Scientist: The target is an N-acetyltransferase from Pseudidiomarina.

Target sequence: MQTDLTIRQARAADVPQLEALERNTYALEGYPSALFYQAIAQWPEFTIVATKSNRVLGYLLAAPGTNSELWIMSLLIDSMARGQGIGAVLVKHLINHISQSPSKFKHLKLSVSPTNLAAIALYQKMGFSTQNQIDDFLGPGEPRLIMRY

Starting minibinder: MITKEEYKELKKEMDKEFDAFIDAFENLNPDRGMSEEEKKEQKKIYDKLTKKYRKKFKEKIEEN

Predicted starting complex, target first:
């Protein structure tokens, strides 16, 4: 029932579920729980969860960068929660949040694999545009599109 | 020539299907790669949708 969907800042108590989402999608390449504990402590407003009855259905992690930039680092939806538009809701929540504090961040940015067609389509729908491609952004042979809101 | 109303209706149909495509995938992470299986699945669906609507727009233009 959609009426119990909550979009809120992550808490330390959410981290076991965030780790499980990461492990289910990325196995050994998932973000470690230490990253989530540190992100929640250091910039609590930029780890956002979508929950129903304490179950995390998806999350967004962003981090401040240089030059008044904010970067979306991760957006991940539980496979059992697909088809509900939660990815768009999380991105819109972040956009709305930063618009309420004008001048803190000049740009909202992300990097995305050129082959992640669903993610590119989502970010284009949300108002991001591709700025450039960097061929080794995440190391040799790891090209990324850089998109900006 | 496609009319403004025909364009809007066809675009609405296309957007709904692309929204379903977006919503179908759990890995929207901009900074990490996908598995090869997910890449193949996404590309298969994306190419199918793109081909479908390229054809529908072309047919509608040719009807008018």
């Amino acid at each position: 029932m959609q009426t119990d969907l909550t979009i809120r800042q992550a808490r330390a108590a959410d981290v076991p579920q965030l780790e499980a989402l990461e492990r289910n999608t990325y196995a050994l390449e998932g973000y470690p729980s230490a990253l989530f504990y540190q992100a929640i402590a250091q910039w609590p407003e930029f780890t956002i969860v979508a929950t129903k009855s304490n179950r995390v259905l998806g999350y967004l992690l962003a981090a401040p960068g240089t030059n008044s930039e904010l970067w979306i680092m991760s957006l991940l939806i539980d496979s059992m929660a697909r088809g509900q538009g939660i990815g768009a809701v999380l991105v819109k929540h972040l956009i709305n949040h930063i618009s309420q504090s004008p001048s803190k961040f000049k740009h909202l940015k992300l990097s995305v694999s050129p082959t992640n067609l669903a993610a590119i389509a989502l970010y284009q729908k949300m108002g991001f545009s591709t700025q450039n491609q960097i061929d080794d952004f995440l190391g040799p042979g790891e090209p990324r599109l850089i998109m900006r809101y | 020539m496609i009319t403004k109303e025909e364009y809007k209706e066809l675009k609405k149909e296309m957007d709904k299907e692309f929204d379903a495509f977006i919503d179908a995938f759990e890995n929207l992470n901009p900074d990490r790669g996908m598995s090869e299986e997910e890449k193949k699945e996404q590309k298969k669906i994306y190419d199918k949708l793109t081909k479908k609507y390229r054809k529908k727009f072309k047919e509608k233009i040719e009807e008018n």

Every structure and outcome here is a computed prediction, not a laboratory measurement.

What do F21P and I22A do in the binder's first helix?

Colleague: Predicted affinity decreases sharply. F21 originally rests against target L117 and A118, and I22 against A121 and L122, but the variant has no reliable bound position. Proline may disrupt the helix while alanine shrinks the hydrophobic surface; their effects can't be separated.

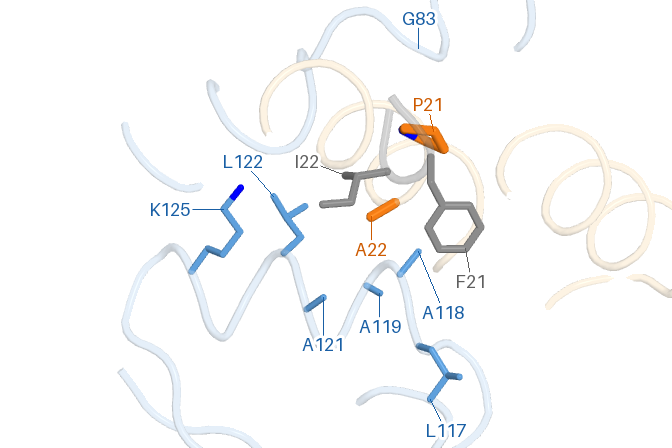
F21P and I22A near target L117, A118, A121 and L122, with old side chains gray, new ones orange and target residues blue. The close-ups each come from a single predicted structure, whose polar contacts are dashed; some don't hold up in repeat predictions, and the text doesn't count them.

Scientist: And L28M, in the binder's loop?

Colleague: It is predicted to be neutral. Methionine keeps leucine's backbone hydrogen bond with target L75 and its contacts with L75 and A119, adding A118 and L122. Either hydrophobic side chain seems to fit. The starting design remains the running best.

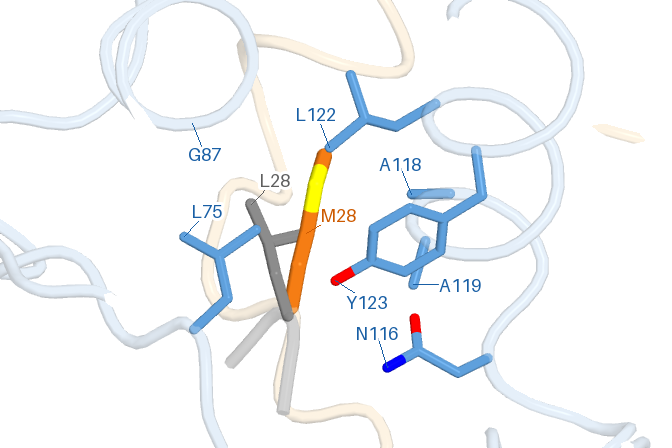
L28M beside target L75, A118, A119 and L122.

Scientist: What about I22F with P30W?

Colleague: Predicted binding is much weaker. Binder P30 normally nestles against target M73, S74, S111 and V112, and I22 against A121 and L122. With both enlarged, no dependable pose emerges. Crowding is plausible at either site.

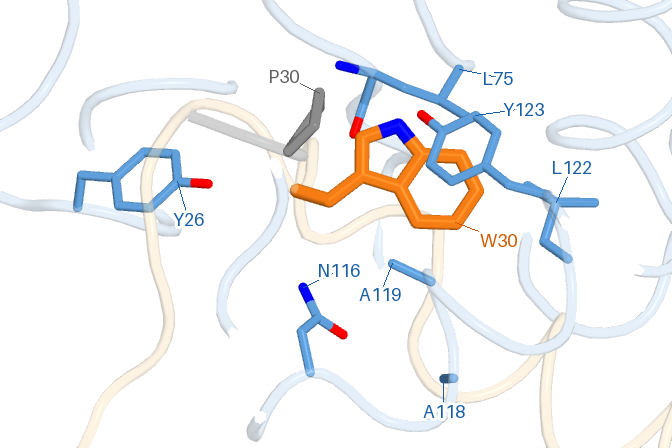
P30W, laid onto the earlier design's pose, near target Y26, L75 and Y123.

Scientist: How do D23N and A24W fare, at the end of the first helix?

Colleague: The pair is predicted to be deleterious. Binder position 23 keeps its backbone bond with target G83 but loses its hydrogen bond to the G85 backbone. W24 gives up alanine's backbone bond to target R82 and finds no lasting partner, so its bulk apparently buys nothing.

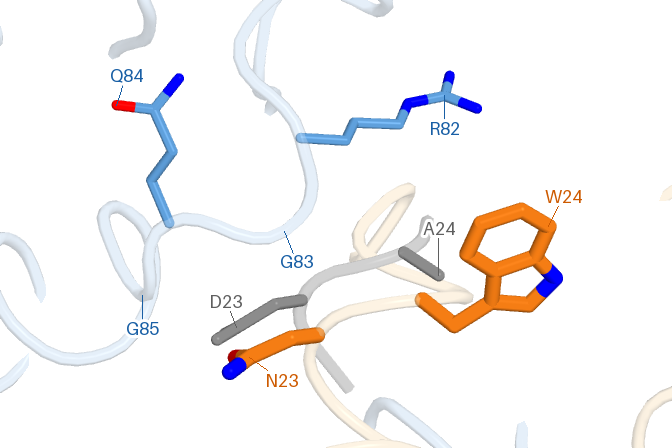
D23N and A24W beside target R82, G83 and G85.

Scientist: What happens with N29S, in the loop?

Colleague: Predicted affinity increases. Asparagine hydrogen-bonds to target Y26; serine instead bonds to S74 and the M73 backbone, keeping the backbone pairing with L75. A short hydroxyl side chain seems well suited to this target strand. The variant becomes the running best.

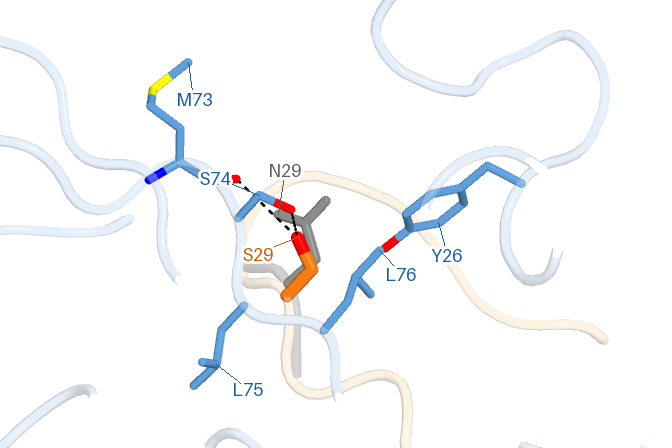
N29S among target Y26, M73, S74 and L75.

Scientist: And D23N alone, on that design?

Colleague: Predicted binding is weaker. The hydrogen bond to the target's G85 backbone disappears again, as does binder S29's bond to target M73. Backbone NH groups in glycine-rich loops often welcome a negative charge, which may explain the preference for aspartate over its neutral counterpart.

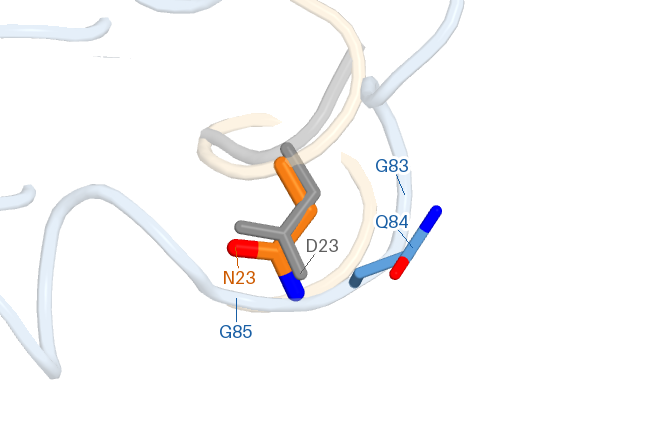
D23N beside target G83, Q84 and G85.

Scientist: What about the loop mutations D31G and M34N?

Colleague: Together they are predicted to be beneficial, giving a new running best. G31 sheds aspartate's contacts with target Y31 and M73, keeps a backbone bond to R144 and gains one with S111. N34 replaces methionine's contact with target T115 by a hydrogen bond. The backbones of binder R32 and G33 also bond to target Y26. Glycine may let the loop settle, though either mutation could be responsible.

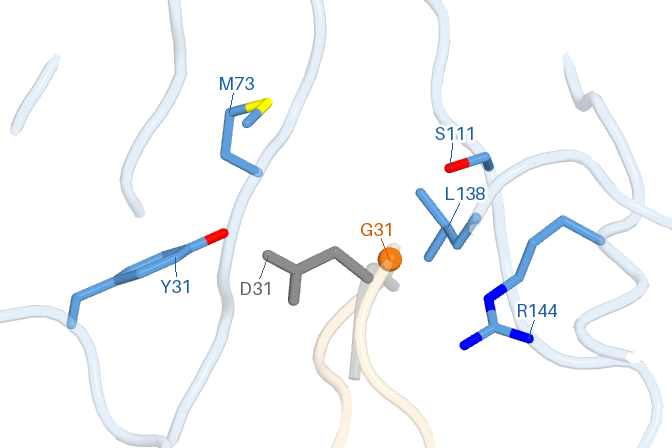
D31G near target Y31, M73, S111 and R144.

Scientist: How does the loop take E26V with R32K?

Colleague: Predicted affinity decreases steeply. V26 keeps glutamate's contacts with target I77, S79 and R82, but not its salt bridge to R82. K32 trades arginine's salt bridge with target E22 for one with E29, losing the S74 hydrogen bond and Y31 contact. Lysine may be unable to reproduce arginine's network, but valine could contribute too.

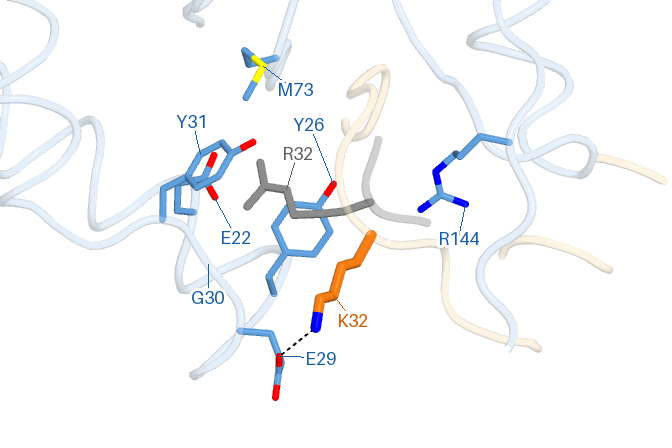
R32K near target E22, Y26, E29 and Y31.

Scientist: What does S29V do?

Colleague: Predicted binding is far weaker. Valine keeps the backbone pairing with target L75 and touches Y26 and L76, but loses serine's hydrogen bond to S74. Binder residues 31 to 33 also lose backbone bonds to target R144 and Y26. A branched, nonpolar group probably unsettles the loop.

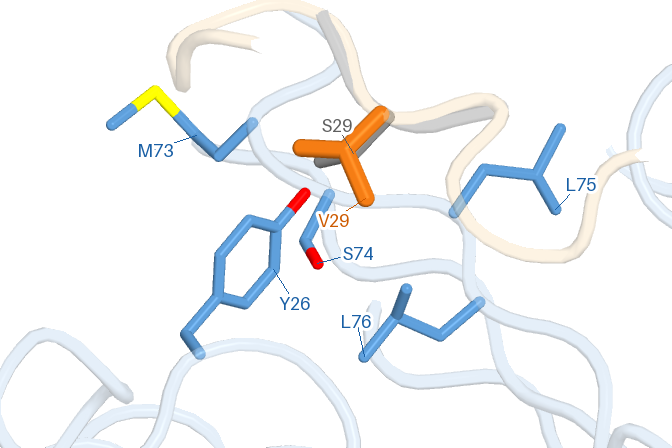
S29V among target Y26, S74, L75 and L76.

Scientist: And E26P with K39S, which is in the second helix?

Colleague: Predicted affinity increases, making this the running best. P26 retains the backbone bond with target I77 and contacts with I77, S79 and R82, so glutamate's salt bridge appears dispensable. S39 hydrogen-bonds to target T115, which lysine only touched. Proline may stiffen the loop usefully, but neither mutation is isolated.

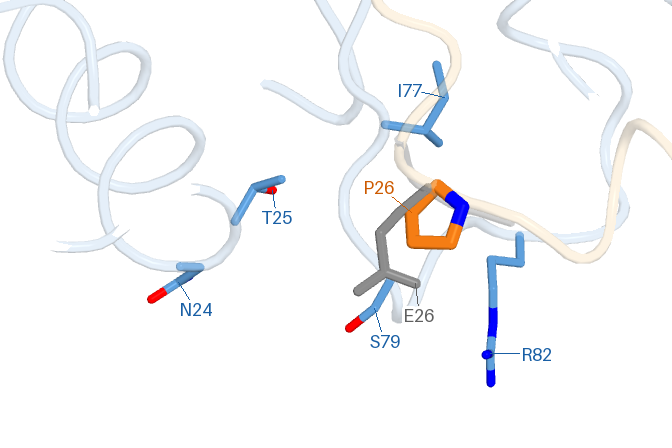
E26P beside target I77, S79 and R82.

Scientist: What about G33V, in the loop?

Colleague: It is predicted to be deleterious. Glycine's backbone bond to target Y26 goes, and valine only grazes Y26, E142 and R144. Binder G31 also loses its bond to target R144. The loop may need glycine's conformational freedom here.

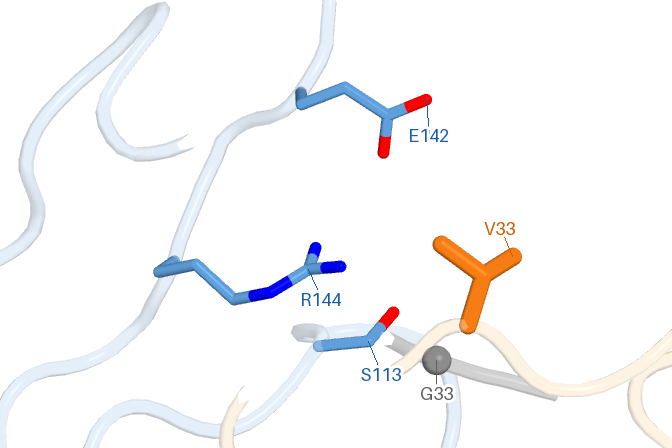
G33V near target S113, E142 and R144.

Scientist: How do S29P and G31N turn out?

Colleague: Predicted affinity decreases greatly. P29 touches only target Y26, giving up the hydrogen bonds with S74 and L75. N31 keeps glycine's backbone bonds and adds a bond to the target's M73 backbone. Proline, which lacks both a hydroxyl and a backbone NH, is the likelier cause, though the pair can't establish that.

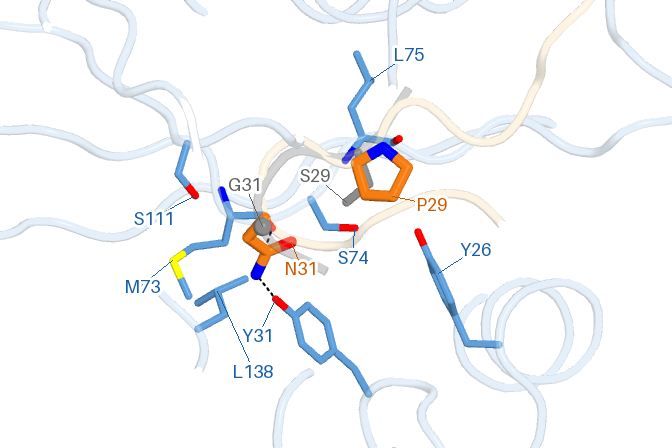
S29P and G31N near target Y26, M73, S74, L75 and S111.

Scientist: And R32E?

Colleague: Predicted binding is weaker. Arginine's links to target E22, S74 and Y31 vanish, leaving glutamate against Y26 and near the like-charged E29. This acidic, aromatic patch seems to suit arginine's flat, positively charged tip.

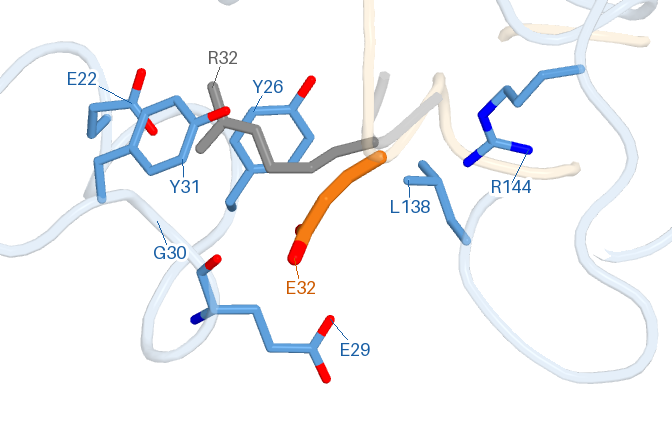
R32E near target E22, Y26, E29 and Y31.

Scientist: What does K43W do in the second helix?

Colleague: Predicted affinity is essentially unchanged. Both side chains lean on target L117, and the larger ring finds no further partner. The running best keeps lysine.

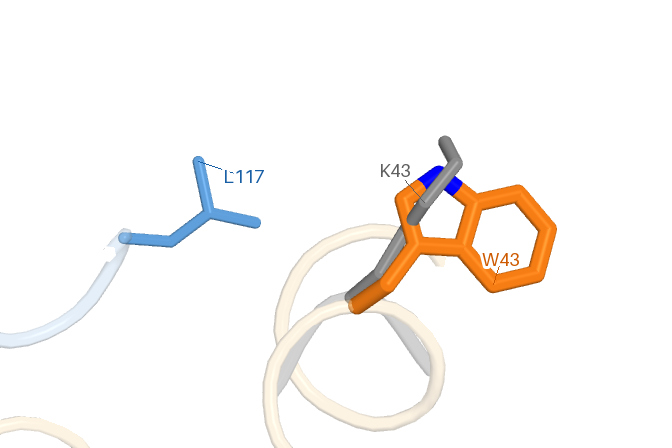
K43W beside target L117.

Scientist: What about L28N with S29L?

Colleague: The pair is predicted to be strongly deleterious. N28 gains hydrogen bonds to target S111 and R144 but gives up leucine's packing against L75, A118, A119 and L122. L29 loses serine's bonds with target S74 and L75, and binder P26 loses its backbone bond with target I77. The new polar contacts apparently can't compensate, although the two effects are entangled.

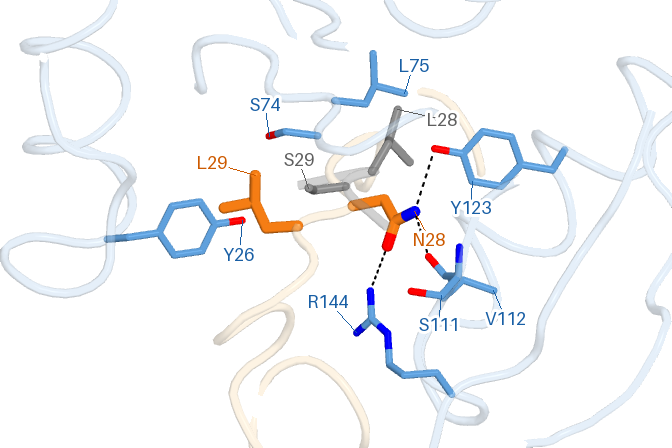
L28N and S29L among target S74, L75, S111, Y123 and R144.

Scientist: And N34V?

Colleague: It is predicted to be neutral, and isn't carried forward. Valine still touches target N116, while the hydrogen bonds from binder positions 34 and 39 to target T115 disappear. Those bonds seem to matter little, hinting that D31G and E26P drove the earlier gains.

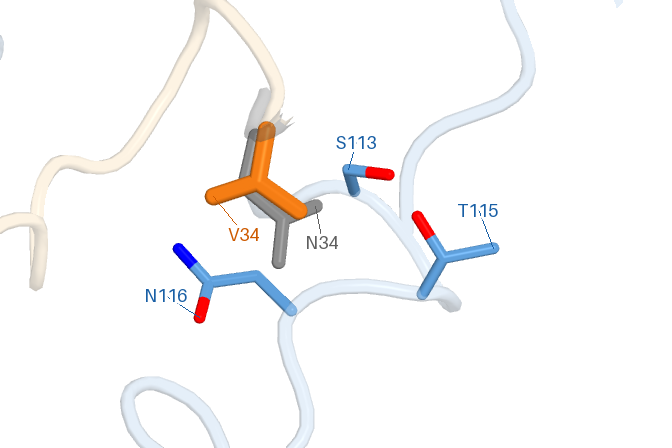
N34V near target S113, T115 and N116.

Scientist: How do D23V and F25M fare, where the first helix meets the loop?

Colleague: Predicted binding is much weaker. V23 touches target G83 and G85 but, like asparagine, lacks aspartate's hydrogen bond to the G85 backbone. M25 contacts target A118, as phenylalanine does. Losing the carboxylate probably matters, but the missing aromatic ring may also count.

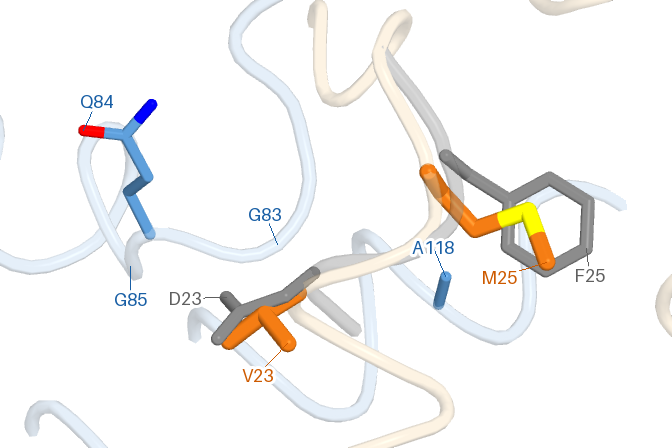
D23V and F25M near target G83, G85 and A118.

Scientist: What happens with K43E?

Colleague: Predicted affinity stays about level. Glutamate only brushes target L117, where lysine rests against it. Since tryptophan is also tolerated, this position seems peripheral, and lysine stays.

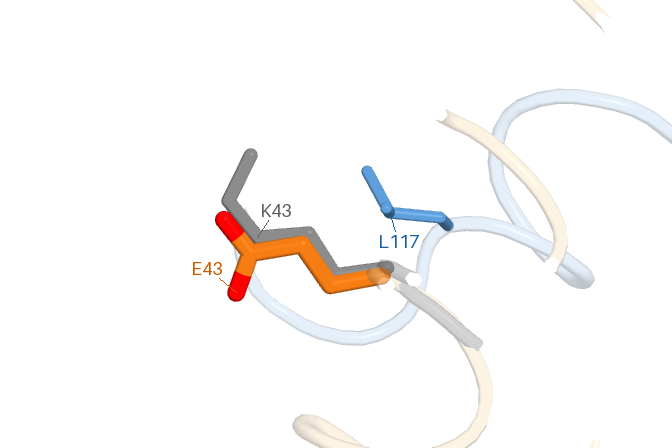
K43E beside target L117.

Scientist: Which design is best overall?

Colleague: The one carrying E26P, N29S, D31G, M34N and K39S. Its predicted binding is far stronger than the starting design's, with a confidently modelled interface.

Final sequence: MITKEEYKELKKEMDKEFDAFIDAFPNLSPGRGNSEEESKEQKKIYDKLTKKYRKKFKEKIEEN

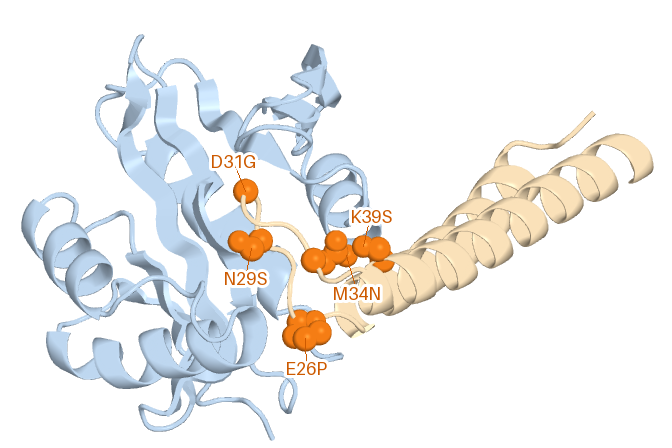
The final complex, with the target pale blue, the binder pale orange and side chains that differ from the start as orange spheres.

Scientist: So what does this target want from a binder?

Colleague: The predictions favor a loop whose backbone bonds with target I77, L75 and S111. Along that loop, they favor leucine or methionine at 28, serine at 29 facing target S74, glycine at 33, and arginine at 32 for target E22, Y26 and Y31. Prolines at 26 and 30 and glycine at 31 belong to the best design, though evidence for them comes only from paired mutations.

In the binder's first helix, they favor aspartate at 23 for the target's G85 backbone and, less certainly, hydrophobic F21 and I22 against target L117, A118, A121 and L122. Binder positions 34 and 43 appear tolerant. The changes to avoid are nonpolar side chains at 29, losing the negative charge at 23, reversing the charge at 32, a branched side chain at 33 and, probably, added bulk at 22 or 30.